Q: What chemical problem does this site pose for an antibody?

A: The target, the cation tolerance protein CutA from the Parcubacteria group, presents helices and loops where acidic and basic side chains lie among small hydrophobic patches. A binder has to cover those patches while accommodating the charges around them. All structures and binding outcomes here are computational predictions, not measurements.

Q: The target sequence is: MVLIYTTCRDTKEAVNLGTMILKERLASCVNLWPIQTIYHGKNEGELKNELEAVLMIKTMETKIADIEELISKHHSYAIPYIGAIDIRRFNRSYREWMTTVIKQ

The starting antibody Fv is: VH: EVKLLESGGGLVKPGGSLKLSCTASGIPLSGIWISWVRQIPEKRLEWVASISIRGKIYYPDSVAGRFTISRDNVRNILYLQMSSLRSEDTALYYCARAPNFNYWGQGTLVTVSS VL: DIVMTQAAFSNPVTLGTSASISCRSTKSILSSTGIDFLYWYLQKPGQSPQLLIYQTDMRASGVPNRFSSSGSGTDFTLRISRVEAEDVGVYYCAQETNNLHTFGGGTKLEIK

Predicted structure:
């Protein structure tokens, strides 16, 4: 069981990517929310502060490669941040539901 | 700052061959879909090849069997091997990050003429 | 298979007014994901194309909000409010279906 996360330029992009992932039956559910991001700018000592959105994806380990390719294909960023977090377990009833909605 | 730079264009006779290169900096080619797109002066744009992150390759019927897209992920260079060239292949050839084509090179000119 | 059709010229517009550019496909471009993968590009003289709109209604980074796009299936429209002199050039639509791309023939924006 994994959570995959990426950051998007806004919630509209997160909705679009999340919708694509769910329509392809690659995940059971996505969560998304706006965030504030601080990162190093182009100039030395510069910090940038921008609004983004998180897309968090509930899925199986076997779907990581397919989801990564889909995100990398359609993401607005040149180099999107895509991470996978191992989840030790979900509760049984949720895990069982996940297997009914994610394609083999 | 993403930068794409095409090279290898030139004059070639019909039936000839030519290999184009696109050098990428600021972005690893292994992590993106990337394409060749050509433009005939005063004519529309035409997509001619794509390669996916996992190495799946796509062509339109107009160039299938004559053009081969490939990439060297170590050197970060995209290639287009063109063979059996025709006068209608005369165009400015761009590499561009697919599918949005949000990054383009400046293009390299291929002229097919006798 | 999918042909994208545009008129070669827009109706001439006065600076500061609105312009519309149409694009039509021969088949529906609605993907299995429910998103139309439709794109708009501007090519100014001597330059590479630049992305304006992707996925029908997503504005590319750095593109002013006076550019917008709508449509679904086979009929799509780019709208430019408050046209500026820097907007002159050729506007191309394009689609992607099953990893195959086709471009429209381009529409030249004319200023009165």

How are residues numbered?

A: Sequentially along each chain. Residues marked heavy-chain or light-chain are the binder's, and all others are the target's. Each step mutates the incumbent, the best design so far, and is compared with it.

Q: The first step is heavy-chain G31R+R97S. How does it fare?

A: It ranks about level, so the starting design stays. Heavy-chain R97 hydrogen-bonds to the backbone of S72, H75 and Y77, and serine loses those bonds, while the new arginine only grazes S72 and I79. New bonds to E69 from heavy-chain W33 and I53 may compensate, although heavy-chain R54 loses its salt bridge there.

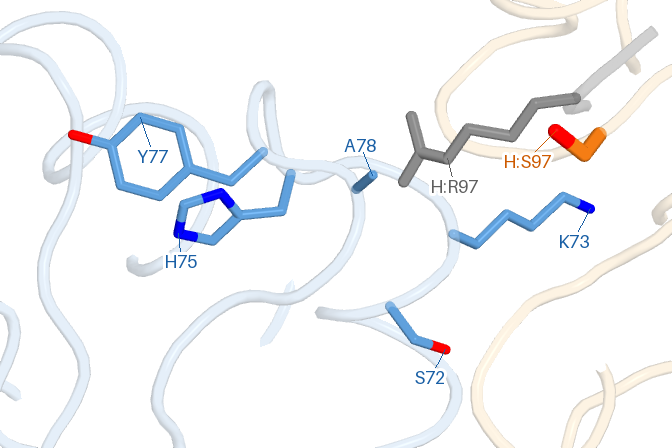
Heavy-chain R97S near S72, H75 and Y77, with the old side chain gray, the new one orange and target residues blue. Only one of the repeated predictions is pictured each time, with dashes for its possible hydrogen bonds; the text goes by what most predictions agree on, which may be fewer bonds.

Q: What about heavy-chain N100F+N102D?

A: This is a better predicted binder and becomes the incumbent. Heavy-chain N100 hardly reaches H74 and H75, whereas phenylalanine lies against both and S76. A broad ring suits histidine neighbours and plausibly supplies the gain, since heavy-chain position 102 only brushes S76 either way, but neither mutation is tried alone.

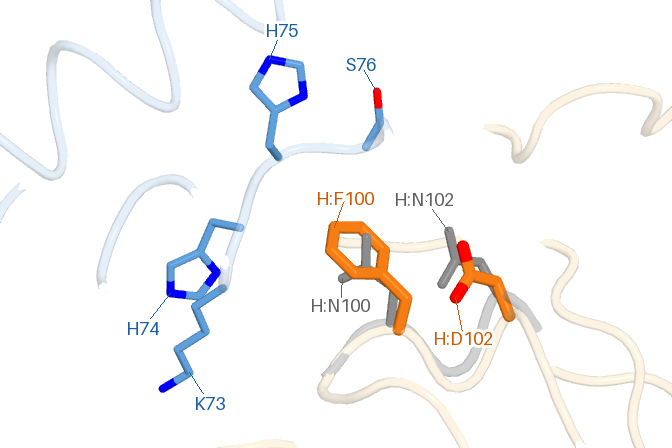
Heavy-chain N100F+N102D beside H74, H75 and S76.

Q: And heavy-chain Y103E with light-chain T33D?

A: The pair is predicted to bind more weakly and is dropped. Heavy-chain Y103 covers A78, a contact glutamate loses. At light-chain position 33, aspartate keeps M20 but gives up K23 and brings its negative charge close to E24. Lost nonpolar contact and repulsion could both contribute.

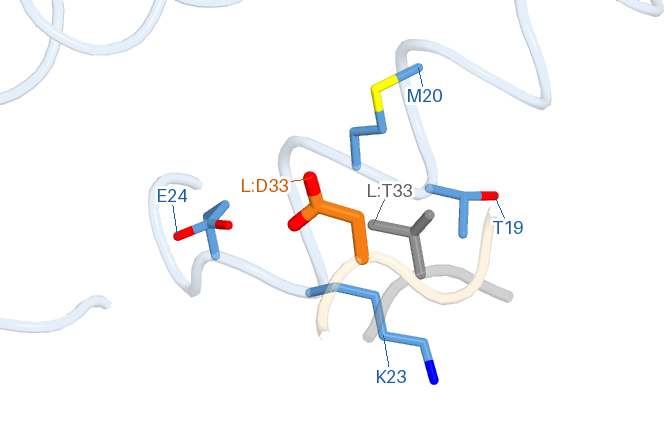
Light-chain T33D near M20, K23 and E24.

Q: What does heavy-chain W33F with light-chain T33W do?

A: It comes out ahead in the prediction, and both mutations are kept. Light-chain T33 touches M20 and K23; tryptophan spreads over M20, E24 and H74 and hydrogen-bonds to E24. On the heavy chain, phenylalanine still rests against E69 and K73 but gives up tryptophan's hydrogen bonds. Wider coverage around M20 may outweigh that loss.

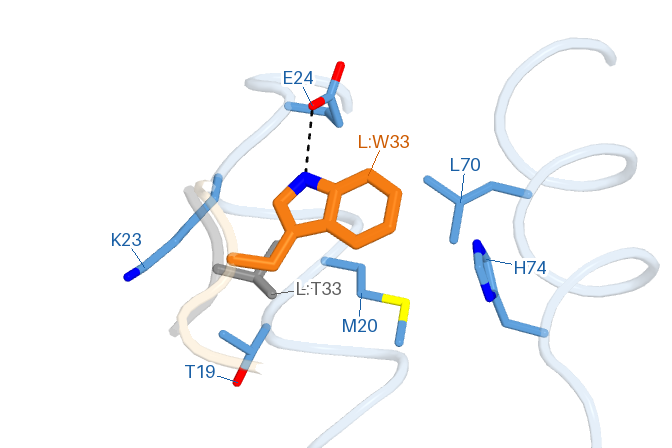
Light-chain T33W among M20, K23, E24 and H74.

Q: How about heavy-chain P99V+F100V with light-chain I35V?

A: It ranks far lower. Valine preserves heavy-chain P99's contact with K73, but replacing heavy-chain F100 uncovers H74, H75 and S76. Shortening light-chain I35 also loses N16 and M20. Valine seems too short to bridge these gaps, and removing proline may loosen the loop.

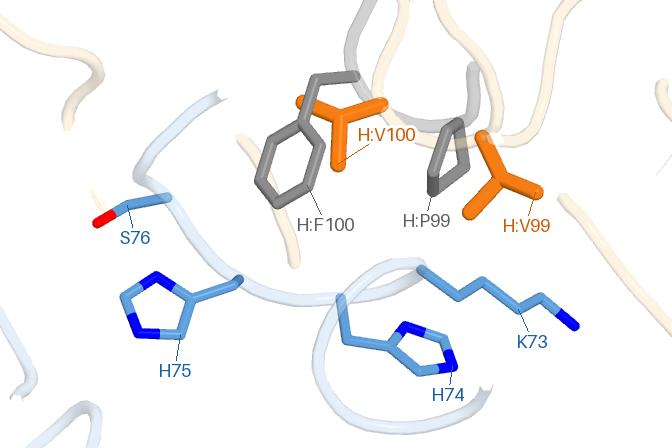
Heavy-chain P99V+F100V beside K73, H74, H75 and S76.

Q: Next comes heavy-chain R54E with light-chain R59S.

A: That is a much poorer predicted binder. Heavy-chain R54 forms salt bridges with D66 and E69, and glutamate replaces them with a like charge near E69. Light-chain position 59 keeps its bond to R9, which uses the binder's backbone. The charge reversal is therefore the likelier cause.

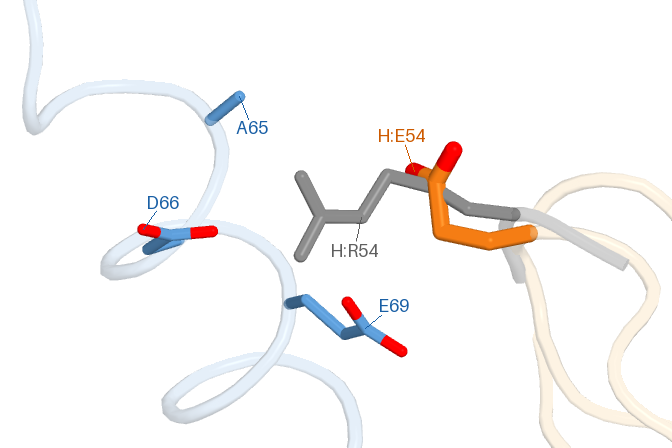
Heavy-chain R54E facing A65, D66 and E69.

Q: What happens with heavy-chain I27V+D102L?

A: Predicted binding is much weaker. Heavy-chain I27 nestles against A78 and I79, which the shorter valine scarcely reaches. Leucine, like the aspartate before it, only skims S76. Heavy-chain R97 also loses A78 and heavy-chain F100 loses S76, so coverage of this target loop seems to suffer despite new hydrogen bonds to the target's backbone.

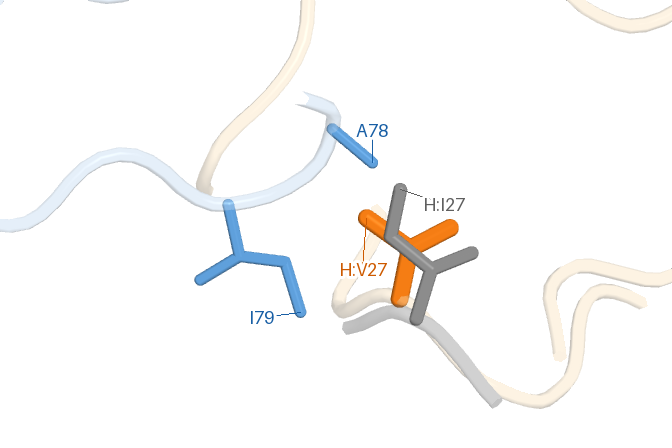
Heavy-chain I27V next to A78 and I79.

Q: And heavy-chain I27F with light-chain Y54F+N99H?

A: They come out behind in the prediction. The ring replacing heavy-chain I27 keeps I79 but loses A78. Light-chain Y54, a framework residue, hydrogen-bonds to R9; without the hydroxyl, it simply leans on R9 and S76. Histidine preserves light-chain N99's bond to K73, so the other mutations look more responsible.

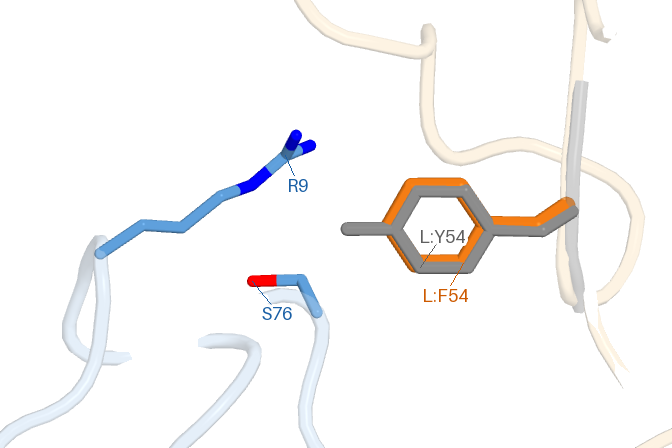
Light-chain Y54F beside R9 and S76.

Q: What of heavy-chain F33L with light-chain S32L?

A: The combination is predicted to be very harmful. Heavy-chain F33 spans E69 and K73, while leucine holds only K73. Light-chain position 32 stays at the fringe of K23. A flat ring probably covers the carbon stems of those charged residues better than a branched chain does.

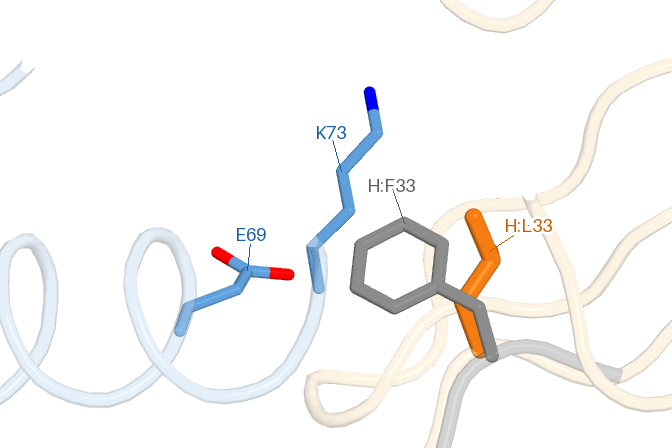
Heavy-chain F33L near E69 and K73.

Q: Then heavy-chain F33E with light-chain N98D?

A: This ranks far lower, and its placement on the target is too uncertain to read contacts from. In the incumbent, heavy-chain F33 lies on E69 and K73, and light-chain N98 has no stable partner. Trading the ring for an acid near E69 could be costly, but that is conjecture.

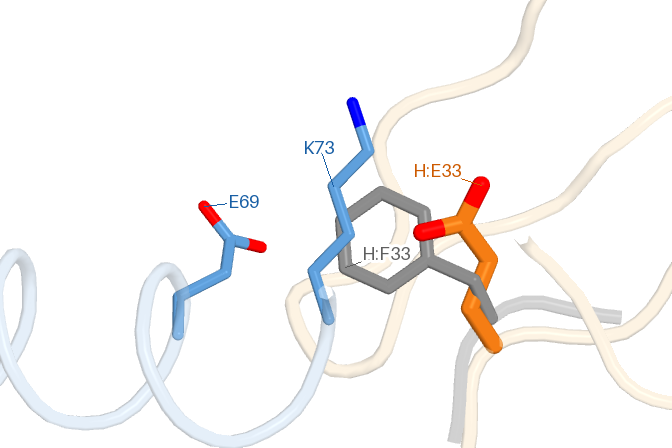
Heavy-chain F33E near E69 and K73, with the variant laid onto the earlier design's pose.

Q: How does light-chain Y54L+M58E fare?

A: It falls far behind in the prediction. Leucine loses the tyrosine's hydrogen bond to R9 and finds no replacement. Glutamate keeps methionine's contact with K12 and adds a salt bridge, but also approaches D10. On such a mixed surface, an attraction can bring a repulsion with it.

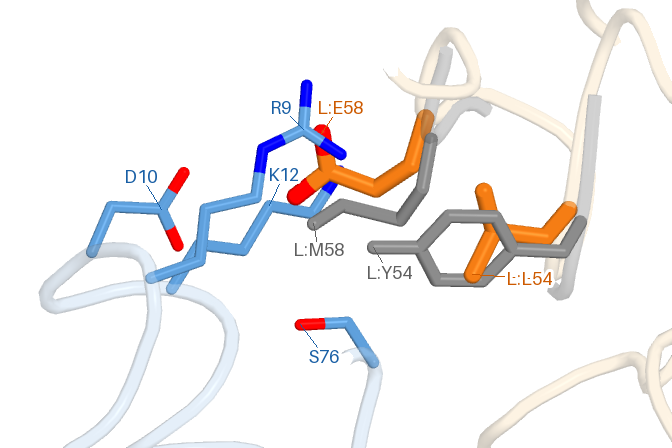
Light-chain Y54L+M58E around R9, D10 and K12.

Q: And heavy-chain F33E+F100L with light-chain W33T?

A: The result is a poorer predicted binder. The glutamate makes a salt bridge with K73 but loses the ring's contact with E69. Leucine retains H74 without H75 or S76, and threonine keeps M20 and E24 without H74. The new ion pair apparently cannot repay the lost aromatic surface.

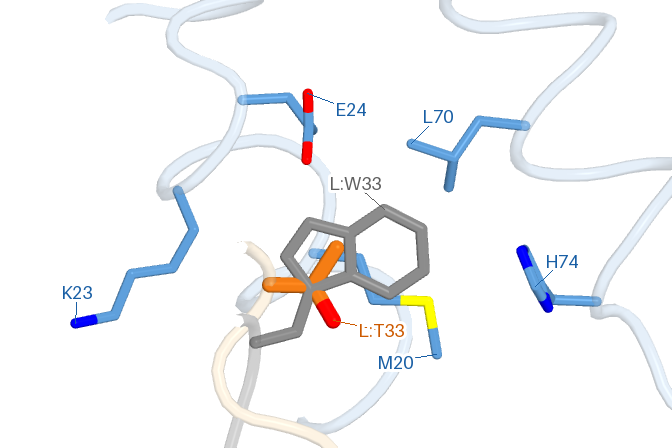
Light-chain W33T near M20, E24 and H74.

Q: What follows from light-chain F37A+E96S?

A: The design is predicted to bind far more weakly. Light-chain F37 sits against M20 and H74, and light-chain E96 pairs with the charge of K73. Neither small replacement holds on to the target. Nonpolar contact and a salt bridge vanish together, so their shares cannot be separated.

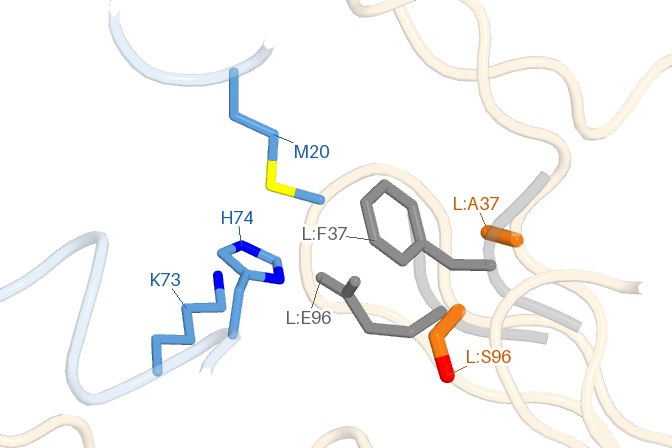
Light-chain F37A+E96S around M20, K73 and H74.

Q: What about heavy-chain A98S with light-chain I35N+R59L?

A: These are predicted to be helpful together and join the incumbent. Heavy-chain position 98 still only brushes K73, and light-chain position 59 keeps its backbone bond to R9. Asparagine gives up isoleucine's hold on N16 and M20, while light-chain W33 shifts from E24 and H74 toward N16 and T19. That shift, or less positive charge near R9, might help, but the contacts offer no clear explanation.

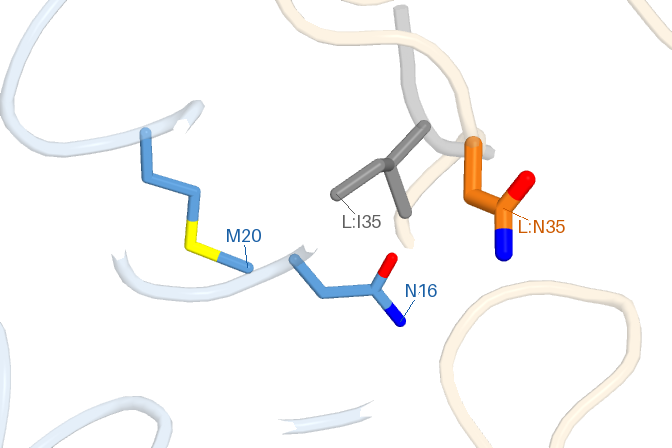
Light-chain I35N beside N16 and M20.

Q: And heavy-chain F33Y with light-chain S32Y?

A: The pair is predicted to be harmless, with no gain, so the incumbent stays. The heavy-chain tyrosine keeps E69 and K73 and adds a hydrogen bond to E69. The light-chain tyrosine reaches M20, K23 and E24, where serine only skims K23. The added contacts may merely repay the cost of displacing water.

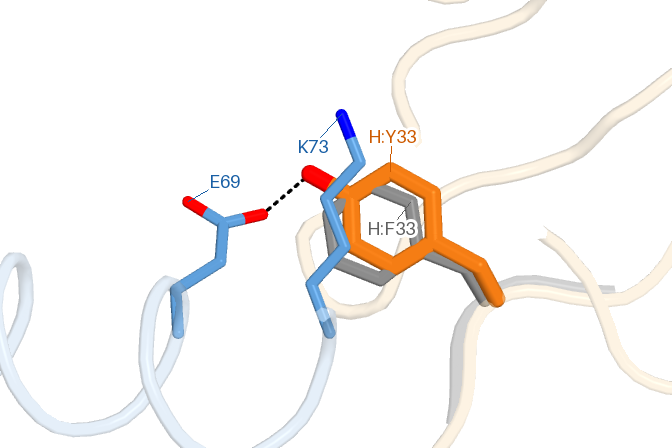
Heavy-chain F33Y against E69 and K73.

Q: How does heavy-chain I27F+G31F+I32V do?

A: It ranks much lower. Phenylalanine at heavy-chain position 27 loses both A78 and I79. The ring replacing glycine takes over I79, while heavy-chain position 32 remains marginal. Heavy-chain R97 also loses S76 and A78, suggesting that the added bulk disturbs the fit along this loop.

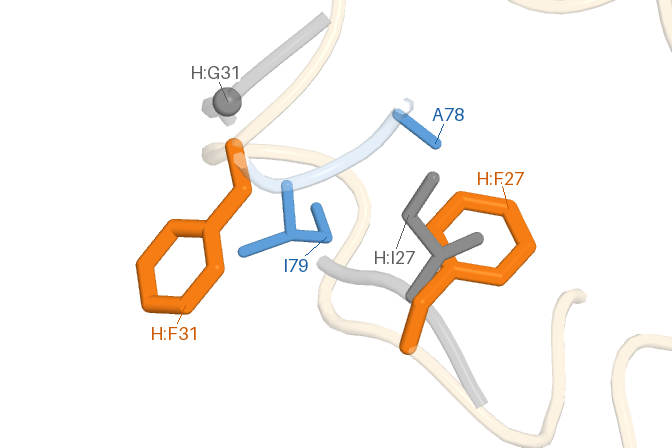
Heavy-chain I27F+G31F near A78 and I79.

Q: What about heavy-chain S52G with light-chain N98K?

A: Predicted binding is essentially unchanged, and neither is kept. Glycine removes only a faint contact with E69, and light-chain position 98 has no lasting partner as asparagine or lysine. Both seem peripheral.

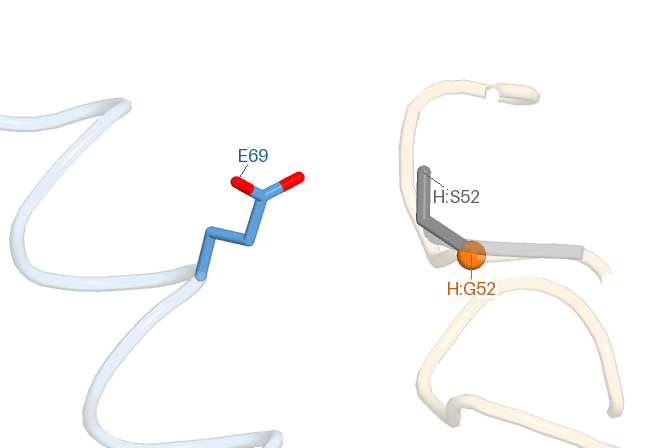
Heavy-chain S52G near E69.

Q: Which design is best overall?

A: The one carrying heavy-chain W33F+A98S+N100F+N102D and light-chain T33W+I35N+R59L. It is a far better predicted binder than the start, with a confidently modelled interface.

Its sequence is: VH: EVKLLESGGGLVKPGGSLKLSCTASGIPLSGIFISWVRQIPEKRLEWVASISIRGKIYYPDSVAGRFTISRDNVRNILYLQMSSLRSEDTALYYCARSPFFDYWGQGTLVTVSS VL: DIVMTQAAFSNPVTLGTSASISCRSTKSILSSWGNDFLYWYLQKPGQSPQLLIYQTDMLASGVPNRFSSSGSGTDFTLRISRVEAEDVGVYYCAQETNNLHTFGGGTKLEIK

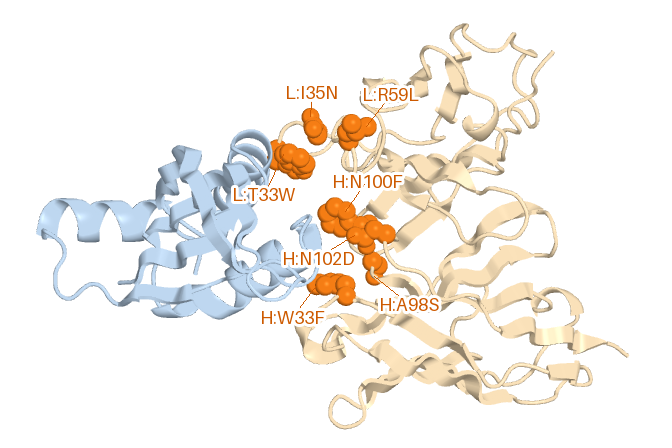
The whole final complex, with the target pale blue, the binder pale orange and side chains that differ from the start as orange spheres.

Q: What does this target want from a binder?

A: The predictions favor aromatic coverage: phenylalanine or tyrosine at heavy-chain position 33 over E69 and K73, heavy-chain F100 along H74 to S76, and light-chain W33 and F37 around M20. At A78 and I79, they favor heavy-chain I27 over smaller or bulkier replacements, with heavy-chain Y103 also covering A78.

They also favor keeping matched polar partners: heavy-chain R54 for D66 and E69, light-chain E96 for K73, and the hydroxyl of light-chain Y54 for R9. Light-chain D57 pairs with K12 but is never varied.

The modelled results argue against shrinking those rings or placing acids beside D10, E24 or E69, and extra contacts alone do not ensure a gain. Because the mutations always come in groups, these preferences remain inferences about each position.